# Heavy-Chain and Light-Chain Substitutions in an Antibody Fv Against an HPt Domain

The target was an HPt domain-containing protein from Paracoccaceae; the sequence shown may be one domain of it.

Target sequence: MINWTRVDELRCEVGEEAFAEVLELFLEEVDEVIGRLDPGRAPADLAADLHFVRGSALNLGFRDFCRRCQDVEHQLAEREDIDLAPLLAAYASAKAELLAKAWIRRDVA

Starting antibody Fv, heavy chain then light chain, each numbered sequentially: VH: EVKLEESGAELVRPGASVTLSCAASGYTDTDSAMHWVKQPPVGGLEWIGTLSENNDKAAYNQNFKGRATLTADKSSSTAYMELRSLTSEDSAVYYCTRKVPLQNKTFGFTYKFYWGQGTSVTVSS VL: DIQMTQSPSSLSASLGGKVTITCQSSQDIFFDIGWYQHKPGKGPRLLIHYSYFLQPDIPSRFSGSGSGRDYSFSISNLEPEDTATYYCLQFVDYPHTFGAGTKLELK

The predicted pose of the binder on its target:
């Protein structure tokens, strides 16, 4: 689900003290974009939001979520009906795992 | 501004060793990994190895395992690569590279990628 | 080690044209691929990160795509300064590995 080696690398890159703040900012921004995903939006706007969230999520190692984003982008490009359910489920699962392990591990340490 | 400054050109004999340096300057608080890349005069780029300064773990390309050693001195912000048992095939330009997150601006996809200017190593018979 | 099979090894193309370079990995690399431009006398320059993210100050005529084990990189509206060697690099796992490179020459 999550590439924890990548998460640990991010912790090193931004420093232990800043990691919690960076993670909170990342999740706040991604949550906002996720919350406005709607099959009824203009395809270009939806594609731009998917592009943004996929890039951000790759830096946290959200592998399955990023694949689901690409699937929706392909649906948009092929003018197919858009199915957001797998994408939203993958995000919720990845976010829950991240919060349970990354946040708690920092607080214990 | 972050810069990676590599050591100067080397002329060495076959069988010798060389140690190349890569000094980070400009203000940065990161312990991100340092990577080393070989550019031979003929052929393509080759990743040599990576040192994670956080835990002193190194990973090496199999072609260099046993001949290359990556180290770092955090007090001087300098990374080193020792390459041993040199042959003419080791004549190349050697680069160091690392990515640095932009402070407090965005999430991890706003990295800036830095490359040293390259160190030319010539192994002459 | 993850092998990156890059093709073609060389290209000759006309100004204003389009070229596409491919890399196939020996296993899934989960979008962890970068595309680099390398010119003699200069260090490599990252153009595309994570398969399709265009780096700052890189013209939009450069693009990338792909997933799983199959990735591609394209340059449209070719300009003379695009003469260079191009490489893919996987960074999903250590050791990181480059493709063999593609030399691009323009007429």

All structures and binding effects described here were computed from models, and none has been tested experimentally.

## CDR-H3, CDR-L2 and CDR-H1

The first mutant combined heavy-chain F109Y/Y111W with light-chain Y50T/F53Q. In the starting design, heavy-chain F109 (CDR-H3) lightly touched target S56 and N59, while Y111, in the same loop, hydrogen-bonded to and packed against R6 and E13. Light-chain Y50 (CDR-L2) packed on L58 and N59 and hydrogen-bonded to N59; its neighbor F53 lay against H51 and G55. The predicted binding call was strongly weakened relative to the running best, so the starting design was retained. The model gave no reliable placement for the new side chains, and the loss could not be assigned to any one of the four. A plausible contributor was the loss of aromatic surface at light-chain positions 50 and 53.

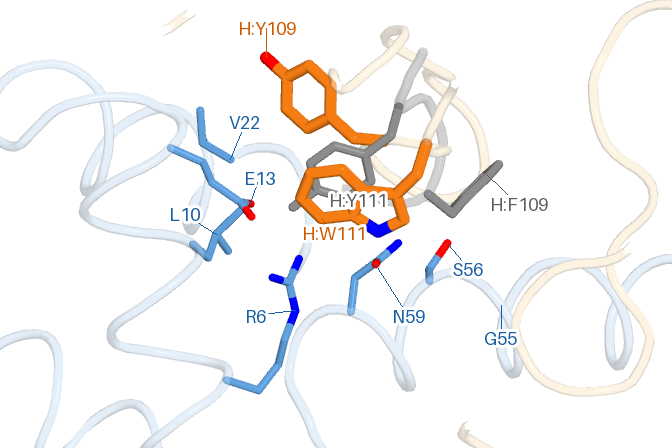
Heavy-chain F109Y and Y111W laid onto the earlier design's pose, with old side chains in gray, new ones in orange and target residues, including R6, E13, S56 and N59, in blue. Only one of the repeated predictions is pictured each time, with dashes for its possible hydrogen bonds; a bond that most other predictions lack is treated as absent in the text.

The next mutant, again built on the starting design, carried heavy-chain D31W/S32Y/F107L/F109Y. D31 and S32 (CDR-H1) made only marginal contact with target C12 and E13, respectively. F107 (CDR-H3) grazed L25 and E29, and F109 was placed as before. This combination was flagged as probably far looser than the running best and was set aside. Its pose was also unreliable, so the contacts could not explain the result. Two bulky aromatics entering CDR-H1 together may have been hard to accommodate.

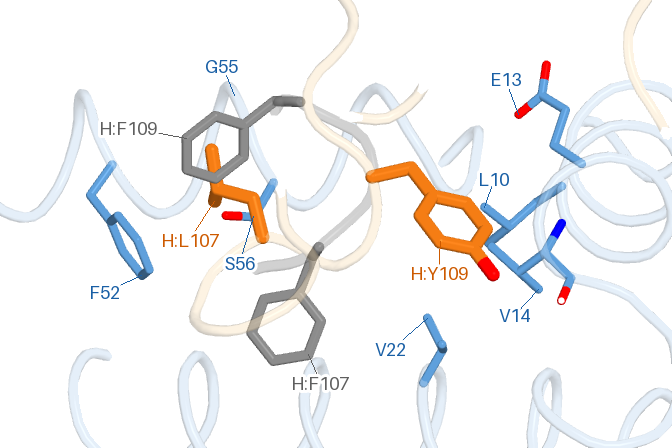
Heavy-chain F107L and F109Y laid onto the earlier design's pose, near target L10, V22, F52 and S56.

A third mutant of the starting design carried heavy-chain D31N/E53D/T106K/F109I. D31 and F109 had the slight contacts already described, whereas E53 (CDR-H2) and T106 (CDR-H3) had no steady contact with the target. Swapped into the running best, these changes boosted predicted binding, and the quadruple mutant became the new running best. The N31 side chain hydrogen-bonded to the backbone of C12 and packed on C12 and E13. I109 packed on L10, V22 and N59, and its backbone hydrogen-bonded to N59. K106 came marginally near E29, while D53 still touched nothing steadily. Elsewhere, heavy-chain K99 formed a salt bridge with E9. The likeliest reason was the better burial of an aliphatic side chain against L10 and V22, although the four substitutions were not separated here.

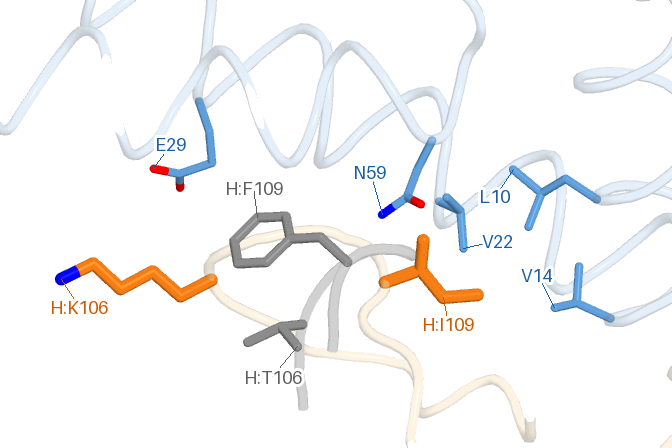
Heavy-chain F109I and T106K, with the old binder laid onto the new pose, near target L10, V14, V22, E29 and N59.

## CDR-L1 and its surroundings

Light-chain F31W was then tested alone. F31 (CDR-L1) packed on target L58, C66, R67 and Q70. The change was predicted to be neutral for binding, and the running best stayed in place. W31 packed on the same four residues. Around R6, light-chain D32 gained a salt bridge and F91 a backbone hydrogen bond, but heavy-chain Y111 lost its contacts with that arginine. The likely reading is that either large aromatic could fill the site.

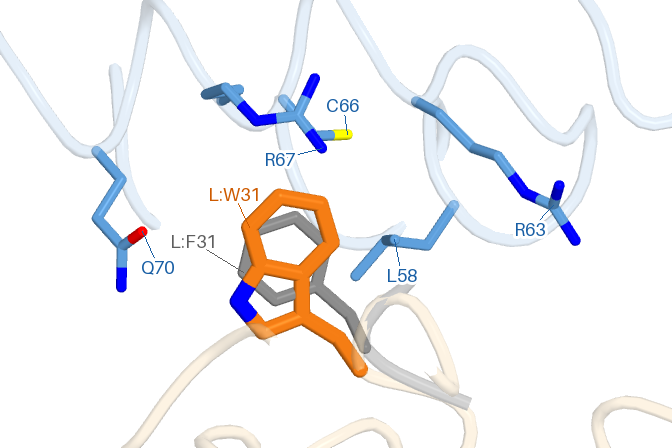
Light-chain F31W against target L58, C66, R67 and Q70.

The following mutant joined heavy-chain N54M/K105L to light-chain F31Y/Y50F. N54 (CDR-H2) packed on C12, and K105 (CDR-H3) lightly touched L25. F31 had the contacts just given, and the side chain of Y50 hydrogen-bonded to the L58 backbone and to N59 while packing on L58. The binding outlook was likely negative, and the mutant was not adopted. M54 and L105 kept their predecessors' contacts. Y31 gained a hydrogen bond to Q70 but no longer packed on C66. F50 packed on R6, L58 and N59 without either hydrogen bond. Loss of the tyrosine hydroxyl at position 50 may have contributed, though the four changes were made together.

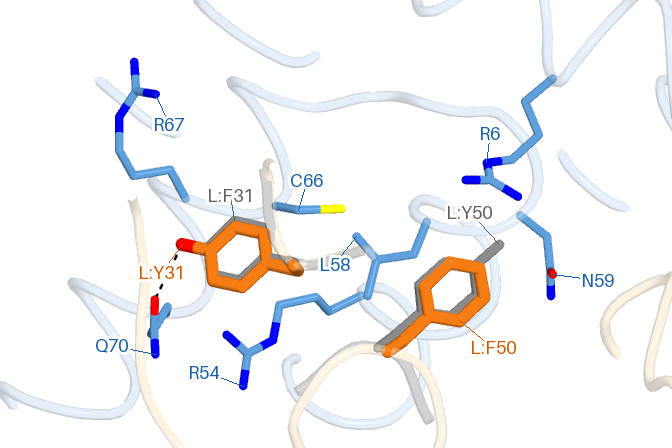
Light-chain F31Y and Y50F near target R6, L58, N59, C66 and Q70.

Next came heavy-chain S32I/N55I/Y111L with light-chain F30L. S32 lightly touched E13, and N55 (CDR-H2) had no steady contact. Y111 hydrogen-bonded to R6 and E13 and packed on R6, E13 and N59; light-chain F30 (CDR-L1) packed on R63. Through these four substitutions, the binder's predicted affinity fell sharply, leaving the running best unchanged. The pose shifted. L111 only skimmed R6, E13 and N59, and I32 had no steady contact. L30 packed on R63 and R67. Leucine could not replace tyrosine's hydrogen bonds to the charged pair R6 and E13, a probable but not isolated part of the loss.

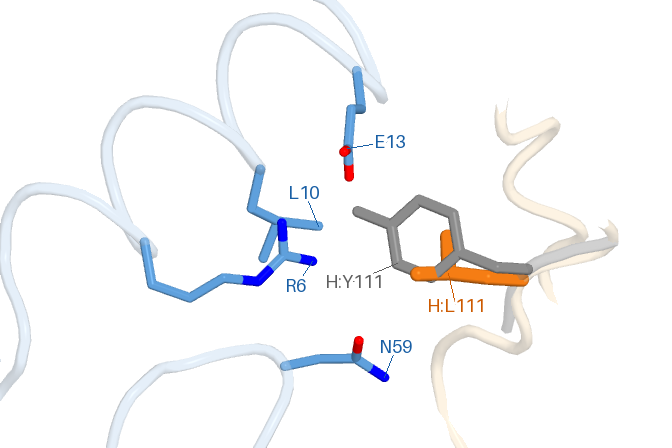
Heavy-chain Y111L near target R6, L10, E13 and N59.

## The CDR-H3 contact with the helices

Heavy-chain I109Q was a single substitution in the running best, where I109 packed on L10, V22 and N59 and its backbone hydrogen-bonded to N59. Binding was predicted to be strongly weakened relative to the running best, so I109 was kept. Q109 retained only a light touch on N59. Heavy-chain F107 gained packing on L10 and F26, but P101 lost V14 and Y111 lost its hydrogen bond to R6. The probable reason was that a polar amide suited the apolar surface of L10 and V22 poorly.

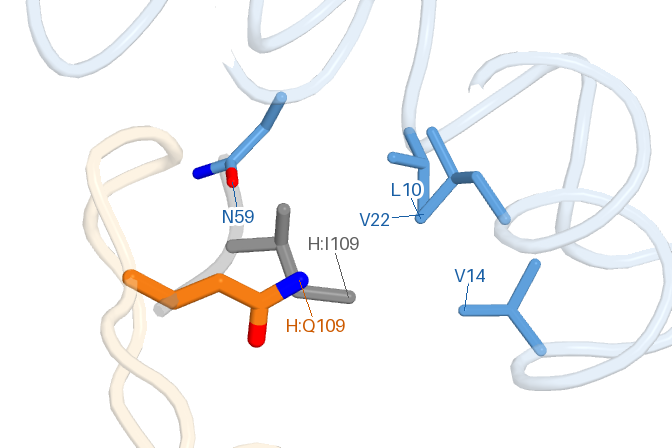
Heavy-chain I109Q near target L10, V14, V22 and N59.

Heavy-chain G108K altered the adjacent residue. G108 made slight contact with V22 and L25. This mutant was flagged as probably looser than the running best and was dropped. K108 lightly touched F52 and S56 instead. Light-chain D28 gained a salt bridge with R67, but Y50 lost its hydrogen bond to N59, and heavy-chain P101 lost its packing on V14. A long, charged side chain probably disturbed this tightly packed, largely apolar area.

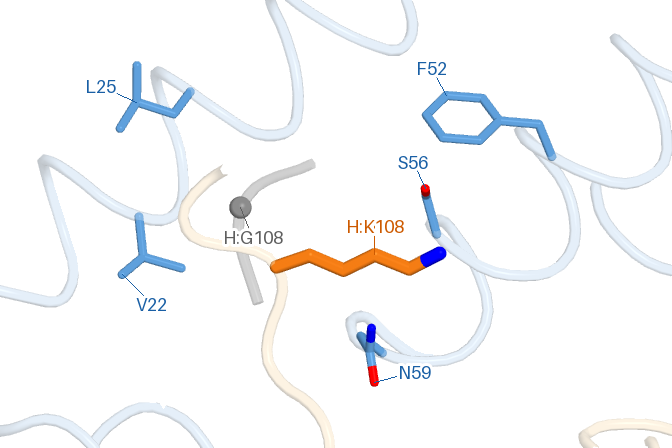
Heavy-chain G108K near target V22, L25, F52, S56 and N59.

## CDR-L1, CDR-L3 and the CDR-H3 flank

A light-chain mutant combined F31Y/D32T/Y50R/V92T. F31 and Y50 had the contacts described above; D32 (CDR-L1) lay close to N3 and R63, and V92 (CDR-L3) lightly touched R63. Swapped into the running best, the set severely impaired predicted binding and was rejected. No dependable pose emerged to show why. Removing the negative charge of D32 near R63 may have contributed.

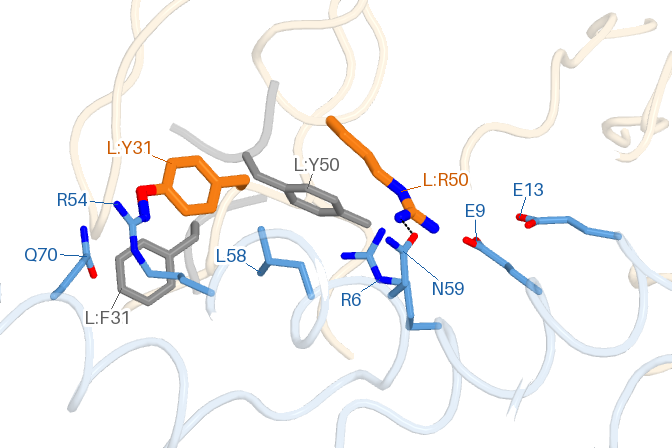
Light-chain F31Y and Y50R near target R6, L58, N59 and Q70.

Heavy-chain P101L was tested alone. P101 (CDR-H3) packed on V14. The change was predicted to hurt binding, and proline was retained. L101 still packed on V14, and light-chain S67 even gained a hydrogen bond to Q70, so the contacts did not explain the loss. Leucine's greater flexibility is one possible reason.

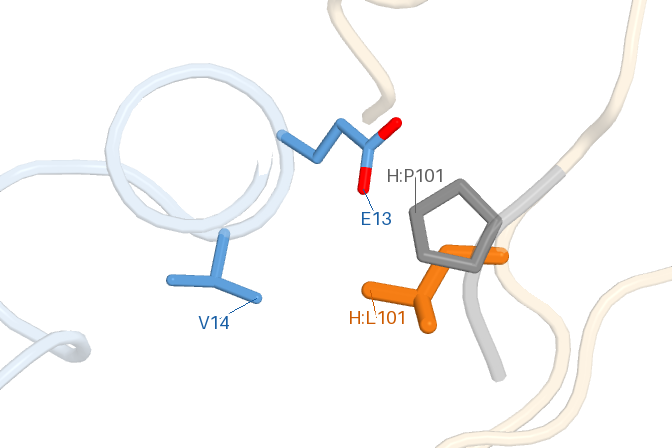
Heavy-chain P101L near target E13 and V14.

Another mutant carried heavy-chain Q103G/K105S/Y111S and light-chain F31M. Q103 (CDR-H3) hydrogen-bonded to E21 and packed on V22; K105, Y111 and F31 had their established contacts. The binding outlook was strongly negative, and nothing was carried forward. The new residues could not be placed with confidence. All four side chains lost size, aromaticity or hydrogen-bonding capacity, which may together have stripped the interface.

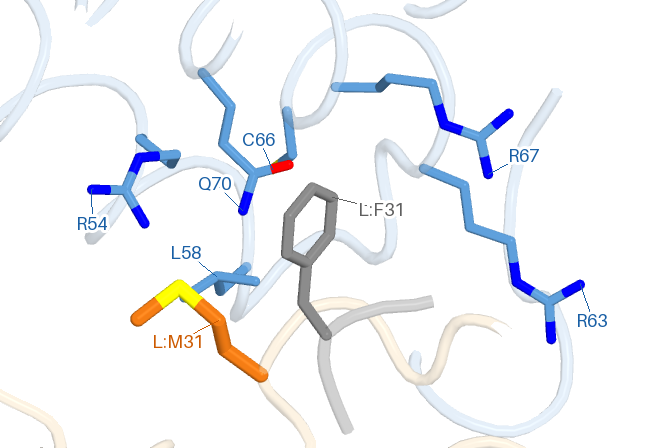
Light-chain F31M near target L58, R63, C66, R67 and Q70.

Heavy-chain P101H/G108E was then paired with light-chain F30Y/F31L. P101 packed on V14, G108 lightly touched V22 and L25, F30 packed on R63, and F31 covered L58, C66, R67 and Q70. With these substitutions, the binder's predicted affinity fell steeply, and the running best stood. Without a trustworthy pose, the cause could not be divided among the four, although placing a charge at position 108 was a likely burden.

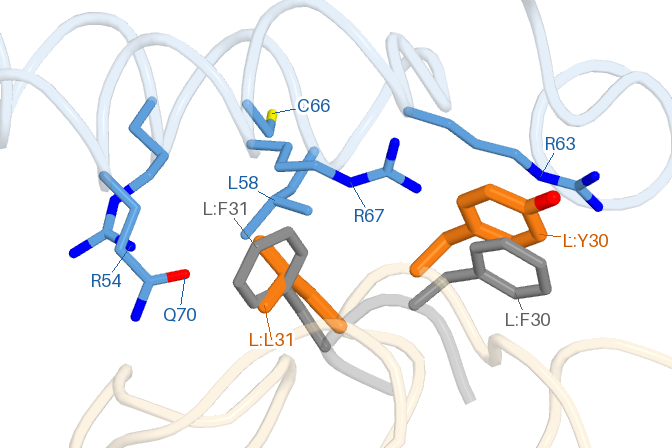
Light-chain F31L and F30Y near target L58, R63, C66, R67 and Q70.

## CDR-L2 and CDR-H1

Light-chain Y52F removed a single hydroxyl. The side chain of Y52 (CDR-L2) hydrogen-bonded to R54 and to the backbones of H51 and G55, and it packed on H51 and R54. Predicted binding improved relative to the running best, and F52 was carried forward. All three hydrogen bonds were gone, but F52 packed on H51, R54, G55, L58 and C66, and heavy-chain F107 gained packing on V30 and V53. Wider apolar contact probably outweighed the lost polar ones.

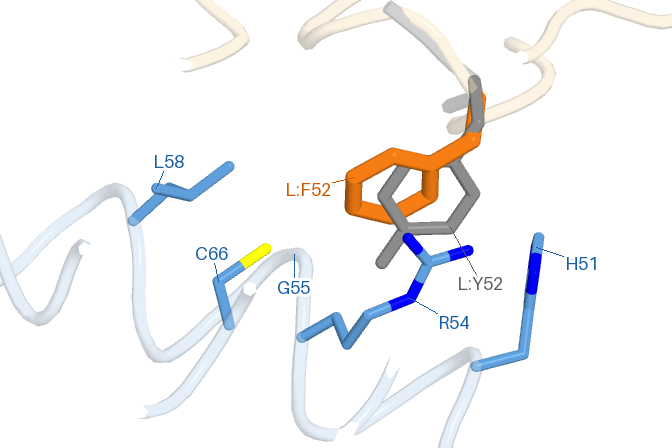
Light-chain Y52F near target H51, R54, G55, L58 and C66.

Heavy-chain N31I was tested in this updated design, where the N31 side chain hydrogen-bonded to the C12 backbone and packed on C12. It was flagged as probably looser than the running best, and N31 stayed. I31 only brushed E13. Isoleucine cannot make the side-chain hydrogen bond, the likely reason for the loss.

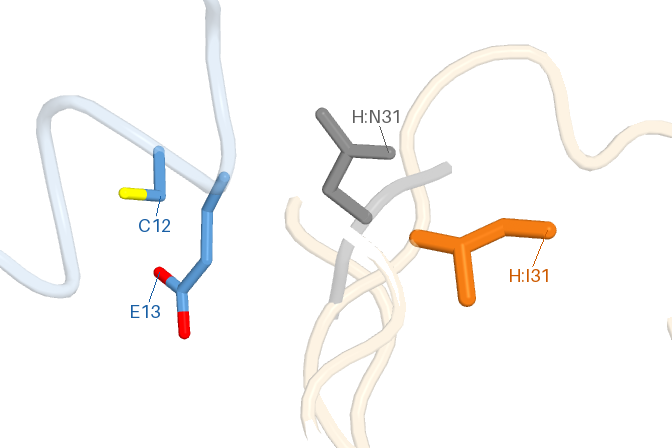
Heavy-chain N31I near target C12 and E13.

The overall best design was therefore the starting antibody with heavy-chain D31N/E53D/T106K/F109I and light-chain Y52F, predicted to bind far better than the start.

Final antibody Fv, heavy chain then light chain: VH: EVKLEESGAELVRPGASVTLSCAASGYTDTNSAMHWVKQPPVGGLEWIGTLSDNNDKAAYNQNFKGRATLTADKSSSTAYMELRSLTSEDSAVYYCTRKVPLQNKKFGITYKFYWGQGTSVTVSS VL: DIQMTQSPSSLSASLGGKVTITCQSSQDIFFDIGWYQHKPGKGPRLLIHYSFFLQPDIPSRFSGSGSGRDYSFSISNLEPEDTATYYCLQFVDYPHTFGAGTKLELK

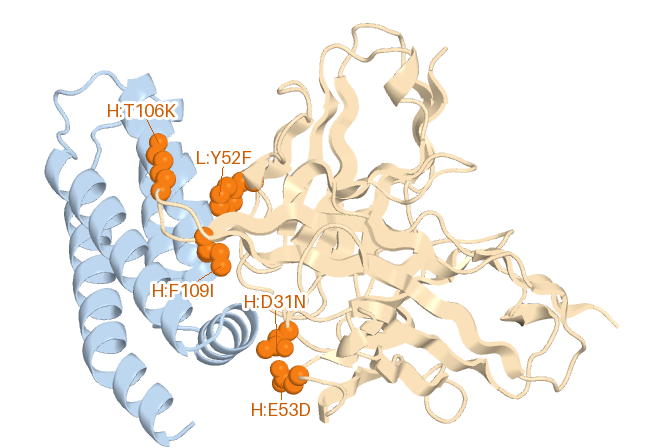
The whole final complex, with the target in pale blue, the binder in pale orange and the side chains that differ from the start as orange spheres.

## What this target wants from a binder

The predictions favored an aliphatic side chain at heavy-chain 109, against L10, V22 and N59; glutamine there was clearly disfavored, and tyrosine appeared only in failing combinations. They favored asparagine at heavy-chain 31, where it could reach the C12 backbone, and proline at 101, for reasons the contacts left open. Lysine at 108 was unfavorable, and glutamate fared no better within a combination.

On the light chain, they favored phenylalanine at 52 and a large aromatic at 31, where phenylalanine and tryptophan were equivalent. Tyrosine, methionine and leucine at 31 were seen only in losing combinations. Heavy-chain Y111, facing R6 and E13, and light-chain Y50, facing L58 and N59, also seem worth keeping, but their replacements were never tested alone. The main things to avoid were polar or charged groups against the apolar helix surface, and the loss of hydrogen bonds without new packing to replace them.